Student: What are we starting from? The target is a phage gp6-like head-tail connector protein from Hyphomicrobiales.

Target sequence: MSSITLSLAKSHMNIDGTNDDELISFYIEAADVWLGNFIGKPLTDFDPVPADLKRAVLLLTSYYYEQREAIAAGISMQFAPLGVTNIANSYREDWFGNGE

Starting minibinder: SWILIKKAARYFKREEELTEIFKEFMEAYFKKEKISKKKLQKTIDEFKDLLEKLKKAARKFKKLGDEENLQETLQKIFDVEVRIAALQVLLRR

Predicted complex (target, then binder):
Amino acid sequence: MSSITLSLAKSHMNIDGTNDDELISFYIEAADVWLGNFIGKPLTDFDPVPADLKRAVLLLTSYYYEQREAIAAGISMQFAPLGVTNIANSYREDWFGNGE
Amino acid sequence: SWILIKKAARYFKREEELTEIFKEFMEAYFKKEKISKKKLQKTIDEFKDLLEKLKKAARKFKKLGDEENLQETLQKIFDVEVRIAALQVLLRR
Repeated sequence: MSSITLSLAKSHMNIDGTNDDELISFYIEAADVWLGNFIGKPLTDFDPVPADLKRAVLLLTSYYYEQREAIAAGISMQFAPLGVTNIANSYREDWFGNGE
Repeated sequence: SWILIKKAARYFKREEELTEIFKEFMEAYFKKEKISKKKLQKTIDEFKDLLEKLKKAARKFKKLGDEENLQETLQKIFDVEVRIAALQVLLRR
């Protein structure tokens, strides 16, 4: 079960049609996996998933969607959404692991 | 130090090489082409190896107070983490 709904993601991105529903669903799942990898536990381990983590998933999903055409053109993803990393860091002790 | 900067440059070039392979997987997936799960897992493993090397380099740049190289390395770490997560989704499907 994903941390955010397809409907919420589409509302955030101002998308009215259904043509990209499969693609957006893929990016929601990728954002869930990224955050789980980053914090060191799957988001499914939370009960409930905290609202700020849901927001981070939403922001990263939007970033993935915006970058989909740049990826096809070979442009590197060089920008990390600041809101995503700030939220994610609050859920881990140290970016470099146990400080060493 | 010259040794650490040279290592980081090598890791950044490796990131570029793996990113080209990443783009091939993403393109194949959205074109509904068959994707080799073995090659996909191998690529994930190579990205994970690079990630650990980049993390080690970032710790050394932080210890040296080399803020410019630290920030560039942190950006590459994010790029690699994002690509690993996307490939892991592809592996499930």

Tutor: Every structure and binding effect here is a computed prediction, not a measurement. The binder's third helix supplies most of the interface. Its Phe78 lies against target Trp34, Tyr63, Ala80 and Pro81, its Val82, Ala85 and Val89 continue a hydrophobic stripe, and Arg92 and Arg93 pair with target Glu29. From the first helix, Met26, Tyr29 and Phe30 gather around target Phe26.

Student: What do the swaps Phe30His and Lys32Gly do to the binder?

Tutor: The modelled interaction gets stronger, and this becomes the working design. His30 only grazes target Asp20 and Leu23, and Gly32, in a loop, gives up a salt bridge to target Glu22. Those losses don't explain the gain, but the third helix may sit better: its Val82 now reaches target Leu60, and its Ala86 target Tyr64.

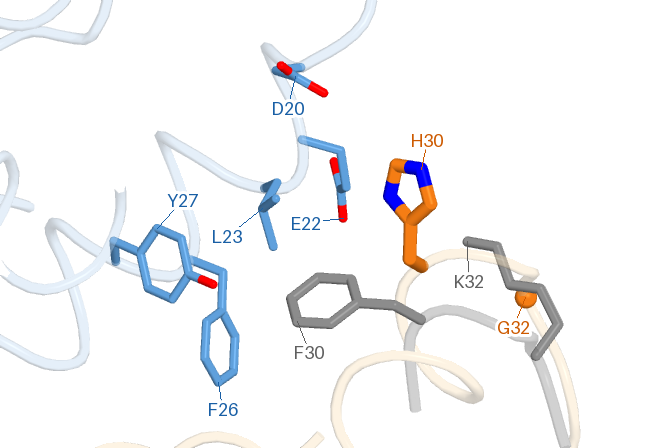
Phe30His and Lys32Gly, old side chains gray and new orange, with target Asp20, Glu22, Leu23 and Phe26 in blue. Dashes in these pictures mark polar contacts in a single prediction; a bond that most other predictions lack is treated as absent in the text.

Student: And Phe78Gln with Arg83Gln, on the third helix?

Tutor: That is a large predicted loss. Gln78 leaves the aromatic cluster around target Trp34 and Tyr63 for target Phe79, and the binder shifts. Arg83 has little contact to lose, so the missing ring is the likelier cause.

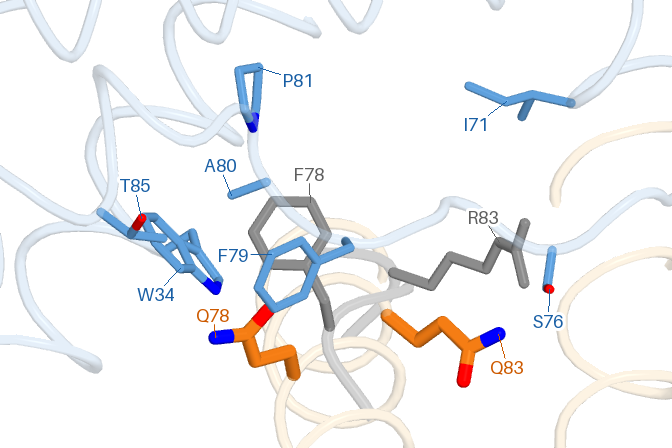
Phe78Gln and Arg83Gln with target Trp34, Ile71, Ser76 and Phe79.

Student: What about Gln75Leu and Val82Pro, on the same helix?

Tutor: Computed binding goes down sharply. Leu75 cannot keep glutamine's hydrogen bonds to target Tyr63 and the Ala80 backbone. Pro82 loses contact with target Leu60 and a backbone hydrogen bond to target Tyr64, and the binder moves. Proline also tends to distort helices, so either swap could be responsible.

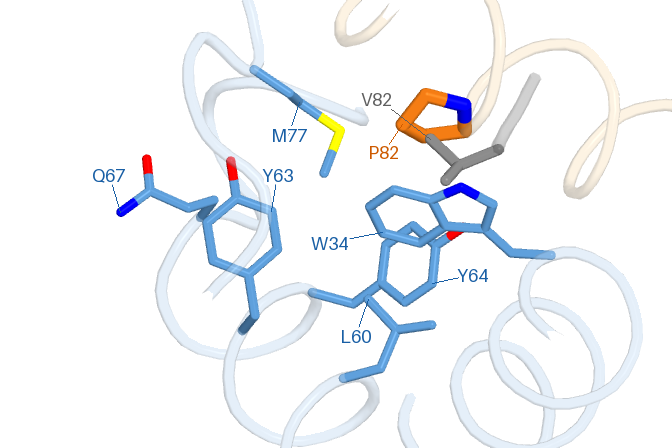
Val82Pro with target Trp34, Leu60, Tyr64 and Met77.

Student: How do Arg83Lys and Val89Leu fare?

Tutor: The variant is predicted to bind more weakly. Val89 fits among target Phe26, Glu29, Ala30 and Val33, while leucine loses Val33, as does binder Ala85. Lys83 stays peripheral, which suggests that the longer leucine fits this spot less well.

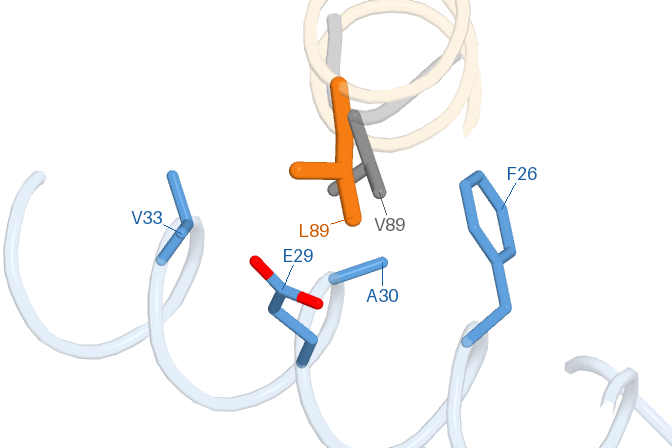
Val89Leu with target Phe26, Glu29, Ala30 and Val33.

Student: Suppose Phe78Gln comes with Leu90Glu?

Tutor: The calculation disfavors it. In a shifted pose, Gln78 hydrogen-bonds to target Tyr63 and the backbone of target Gln78 and Ala80, while Glu90 nearly lets go of target Phe26. The new polar bonds apparently don't repay the lost hydrophobic packing.

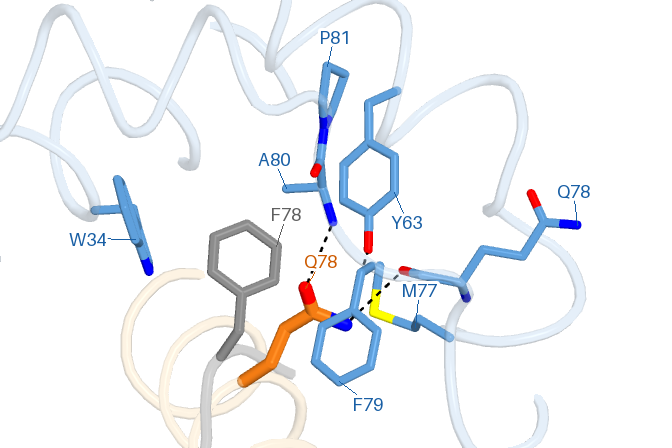
Phe78Gln with target Trp34, Tyr63, Gln78 and Ala80.

Student: What comes of Lys23Ile and Arg93Leu?

Tutor: Computed binding is about level, so the working design stands. In the first helix, Ile23 touches target Ile71 just as lysine does. At the binder's tip, Leu93 trades a salt bridge with target Glu29 for contact with target Phe26, perhaps an even exchange.

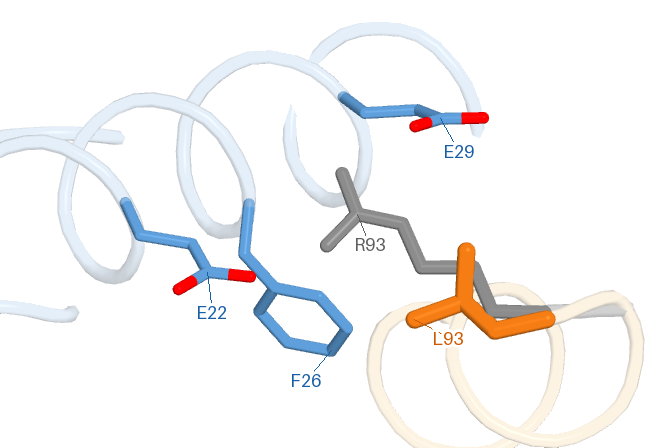
Arg93Leu with target Glu22, Phe26 and Glu29.

Student: And Lys62Arg with Phe78Asn?

Tutor: The modelled interaction gets weaker. Arg62, on the second helix, picks up target Phe96 and Asn98, but small, polar Asn78 rests only against target Phe79. The binder shifts and loses hydrogen bonds to target Trp34 and Tyr63, so the ring may also hold its neighbors in position.

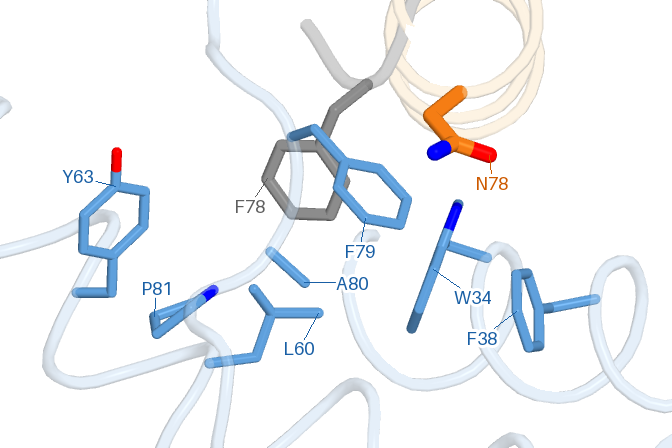
Phe78Asn with target Trp34, Tyr63 and Phe79.

Student: What happens with Asp79Arg and Leu90Lys?

Tutor: This step brings a large predicted loss. Asp79's hydrogen bonds to target Tyr63 and Gln67 give way to arginine's bonds with the target loop from Ser76 to Gln78. Lys90 still meets target Phe26, but puts a charge beside that ring, and binder Arg92 loses its salt bridge. The two swaps' effects can't be separated.

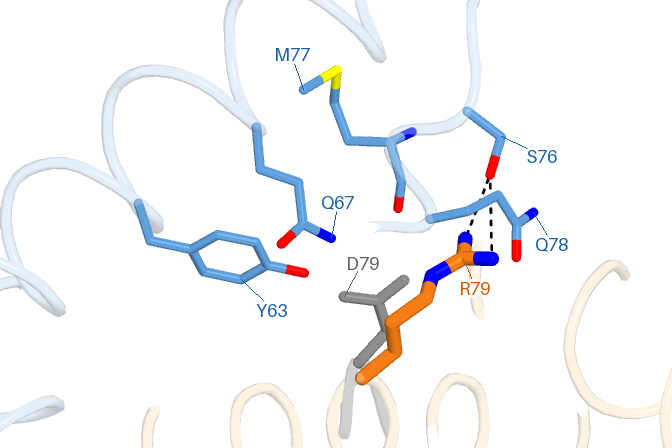
Asp79Arg with target Tyr63, Gln67, Ser76 and Gln78.

Student: How about Tyr29Arg and Gln75Leu?

Tutor: The pair is strongly disfavored by the calculation. Arg29 keeps contact with target Phe26 and turns a hydrogen bond with target Glu22 into a salt bridge. Leu75 again sheds glutamine's hydrogen bonds and touches only target Pro81, making it the more plausible culprit.

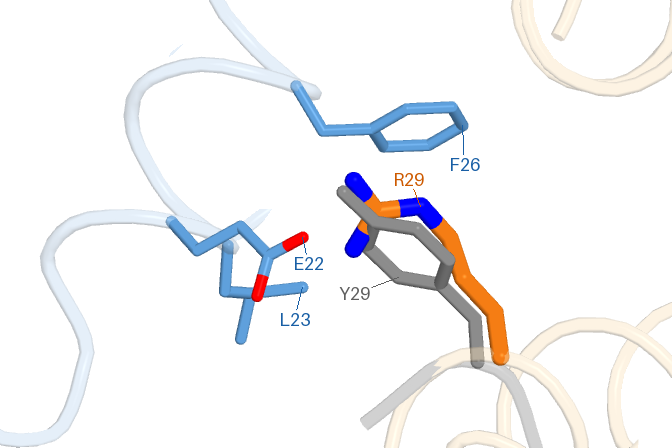
Tyr29Arg with target Glu22, Leu23 and Phe26.

Student: What do Phe78Leu and Arg83Thr give?

Tutor: Computed binding falls steeply. The binder can't be placed reliably, so there are no new contacts to read. Hydrophobicity alone may not replace the ring at binder position 78, though Thr83 could contribute.

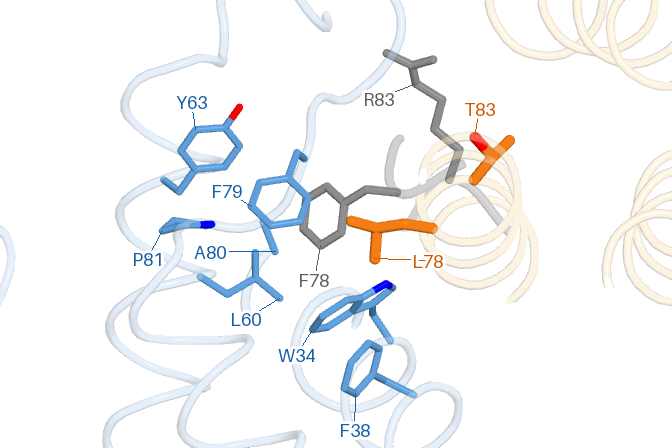
Phe78Leu and Arg83Thr with target Trp34, Tyr63 and Phe79.

Student: And Phe78Ile with Asp79Asn?

Tutor: That variant is predicted to bind far more weakly. The binder repositions, leaving Ile78 against target Phe79 and away from Trp34 and Tyr63. Asn79 loses aspartate's hydrogen bonds and just brushes target Met77. Both losses probably matter.

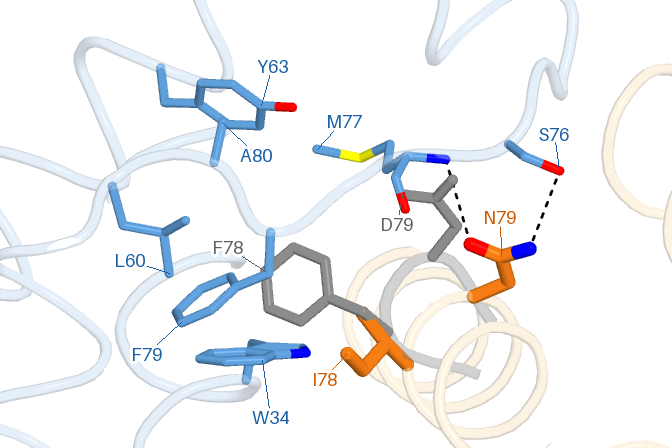
Phe78Ile and Asp79Asn with target Trp34, Tyr63, Met77 and Phe79.

Student: Where do Lys23Val and Arg92Val lead?

Tutor: The modelled interaction is essentially unchanged, and neither swap is kept. Val23 preserves the contact with target Ile71, while Val92 gives up the salt bridge to target Glu29. That bridge seems dispensable, perhaps because binder Arg93 can pair with the same glutamate.

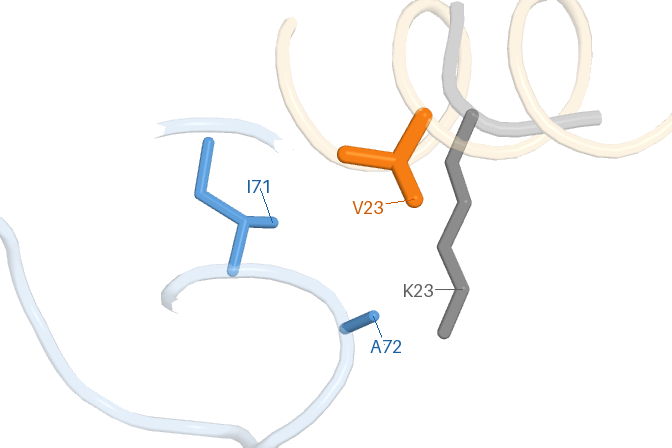
Lys23Val with target Ile71 and Ala72.

Student: What about Gln75Val and Val89Arg?

Tutor: They give a large predicted loss, with no dependable pose. Valine can't make Gln75's side-chain hydrogen bonds, and a long, charged arginine presumably fits poorly where Val89 nestles against target Ala30 and Val33.

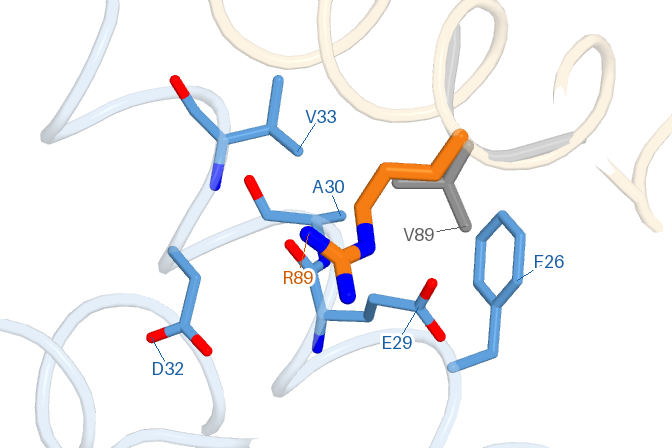
Val89Arg, laid onto the working design's pose, with target Phe26, Glu29, Ala30 and Val33.

Student: And Phe78Met with Ala85Gln?

Tutor: The modelled interaction gets much weaker, and the binder's placement is uncertain. Methionine lacks phenylalanine's flat face, and glutamine may crowd target Val33 and Trp34, where the small Ala85 sits. Either could account for it.

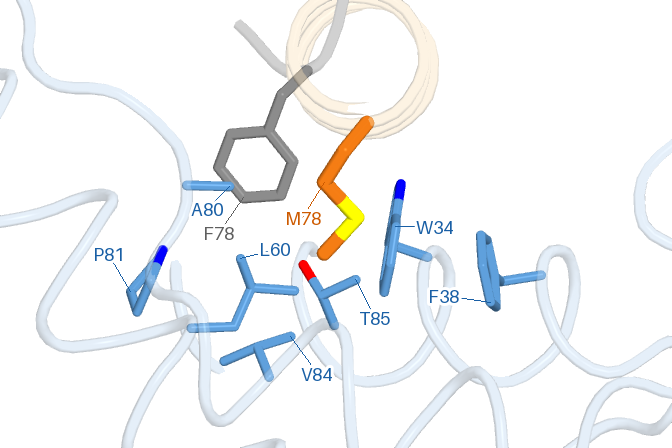
Phe78Met with target Trp34, Phe38, Leu60 and Pro81.

Student: How does Thr19Leu with Val89Arg turn out?

Tutor: The calculation heavily disfavors it, again without a trustworthy pose. Thr19, in the first helix, has no stable contact to lose, so suspicion falls on Arg89, now seen with two different partner swaps.

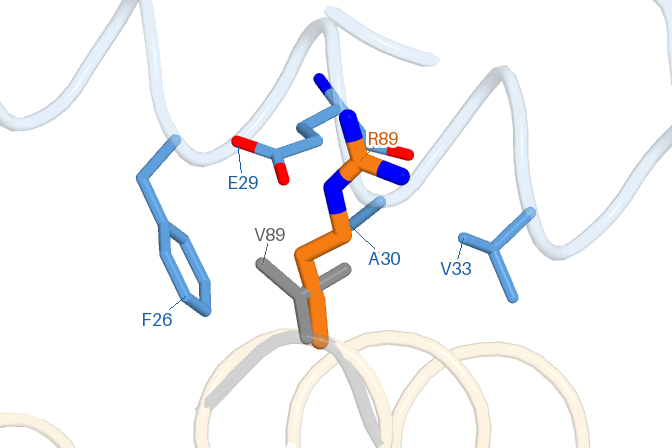
Val89Arg, overlaid on the working design's pose, with target Phe26, Ala30 and Val33.

Student: What do His30Met and Ala86Met do?

Tutor: They bring a large predicted gain, and this becomes the working design. Ala86 touches target Phe26 and Tyr64, and methionine keeps both while reaching Tyr27, Ala30 and Ile71. Its flexible, nonpolar chain plausibly fills space that alanine leaves empty. Met30 only skims target Leu23, so Met86 looks more important, though no step isolates it. The pose also shifts, bringing binder Thr19, Phe22 and Lys23 against target Gly74, Ile71 and Ala73, respectively.

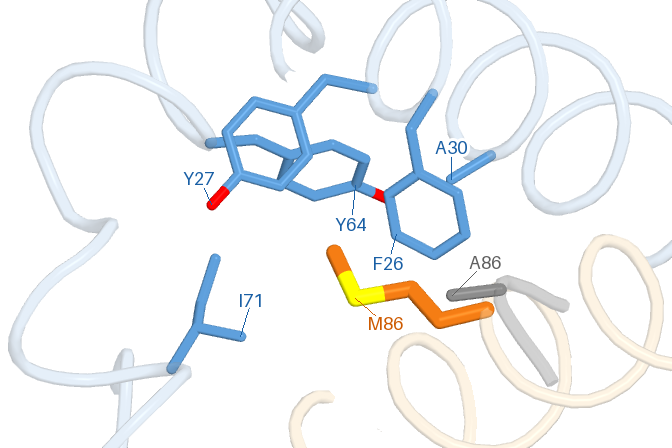
Ala86Met with target Phe26, Tyr27, Ala30, Tyr64 and Ile71.

Student: From there, what about Tyr29Phe and Gln75Glu?

Tutor: Computed binding holds about steady, so the working design stays. Phe29 drops the hydrogen bond to target Glu22 but still covers target Phe26. In this pose Gln75 simply rests against target Gln78 and Phe79, and the similarly shaped glutamate does likewise.

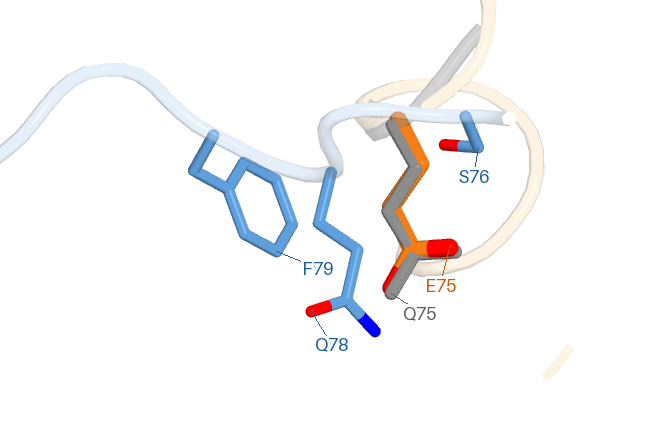
Gln75Glu with target Ser76, Gln78 and Phe79.

Student: And Arg59Tyr with Arg83Asp?

Tutor: The variant is predicted to bind much more weakly. Position 59, on the second helix, makes no lasting contact either way. Arg83, however, now hydrogen-bonds to the backbone of target Gly74. Short, negative aspartate cannot donate that bond and loses touch with the target, which may explain the drop.

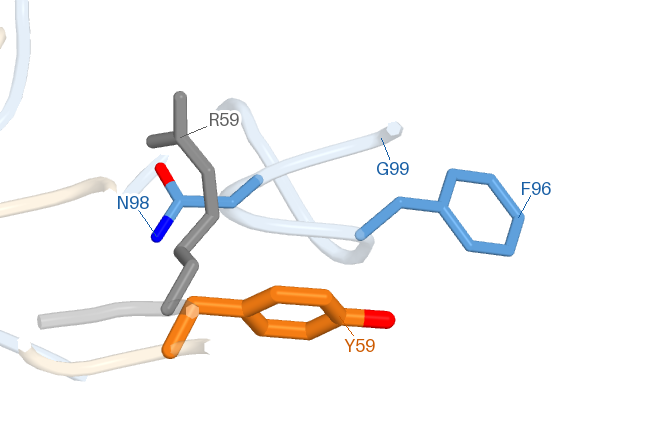
Arg59Tyr with target Phe96, Asn98 and Gly99.

Student: Which design comes out best overall?

Tutor: The one carrying Phe30Met, Lys32Gly and Ala86Met, which is predicted to bind far more tightly than the start.

Final sequence: SWILIKKAARYFKREEELTEIFKEFMEAYMKGEKISKKKLQKTIDEFKDLLEKLKKAARKFKKLGDEENLQETLQKIFDVEVRIAMLQVLLRR

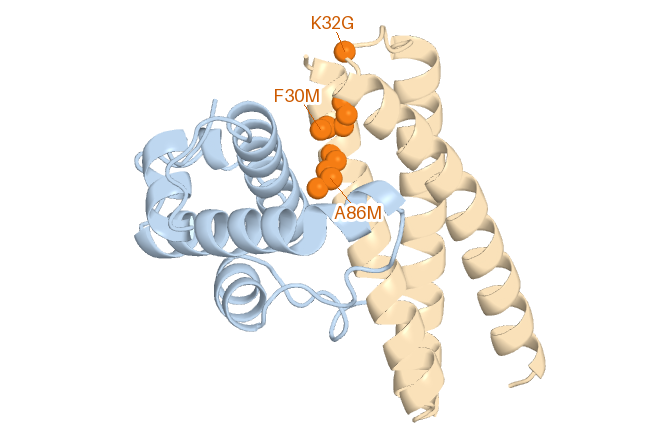
The final complex, target pale blue and binder pale orange, with side chains that differ from the start as orange spheres.

Student: So what does this target want from a binder?

Tutor: The predictions favor a hydrophobic stripe on the third helix, with each side chain sized to its site. That means phenylalanine at 78 against target Trp34 and Tyr63, methionine at 86 reaching among target Phe26, Tyr27 and Tyr64, and compact residues at 82, 85 and 89. Binder Met26, Leu90 and an aromatic at 29 cover target Phe26, while binder Asp79 and Arg83 hydrogen-bond to the target loop from Gly74 to Met77. Glutamine or glutamate suits position 75 in the final pose, and positions 23, 92 and 93 tolerate the nonpolar swaps tried.

The predictions disfavor variants that remove the ring at 78, put proline at 82, enlarge 85 or 89, charge 90, make 75 nonpolar, or replace Asp79 or Arg83. Since every step pairs two swaps, each of these single-position lessons remains an inference.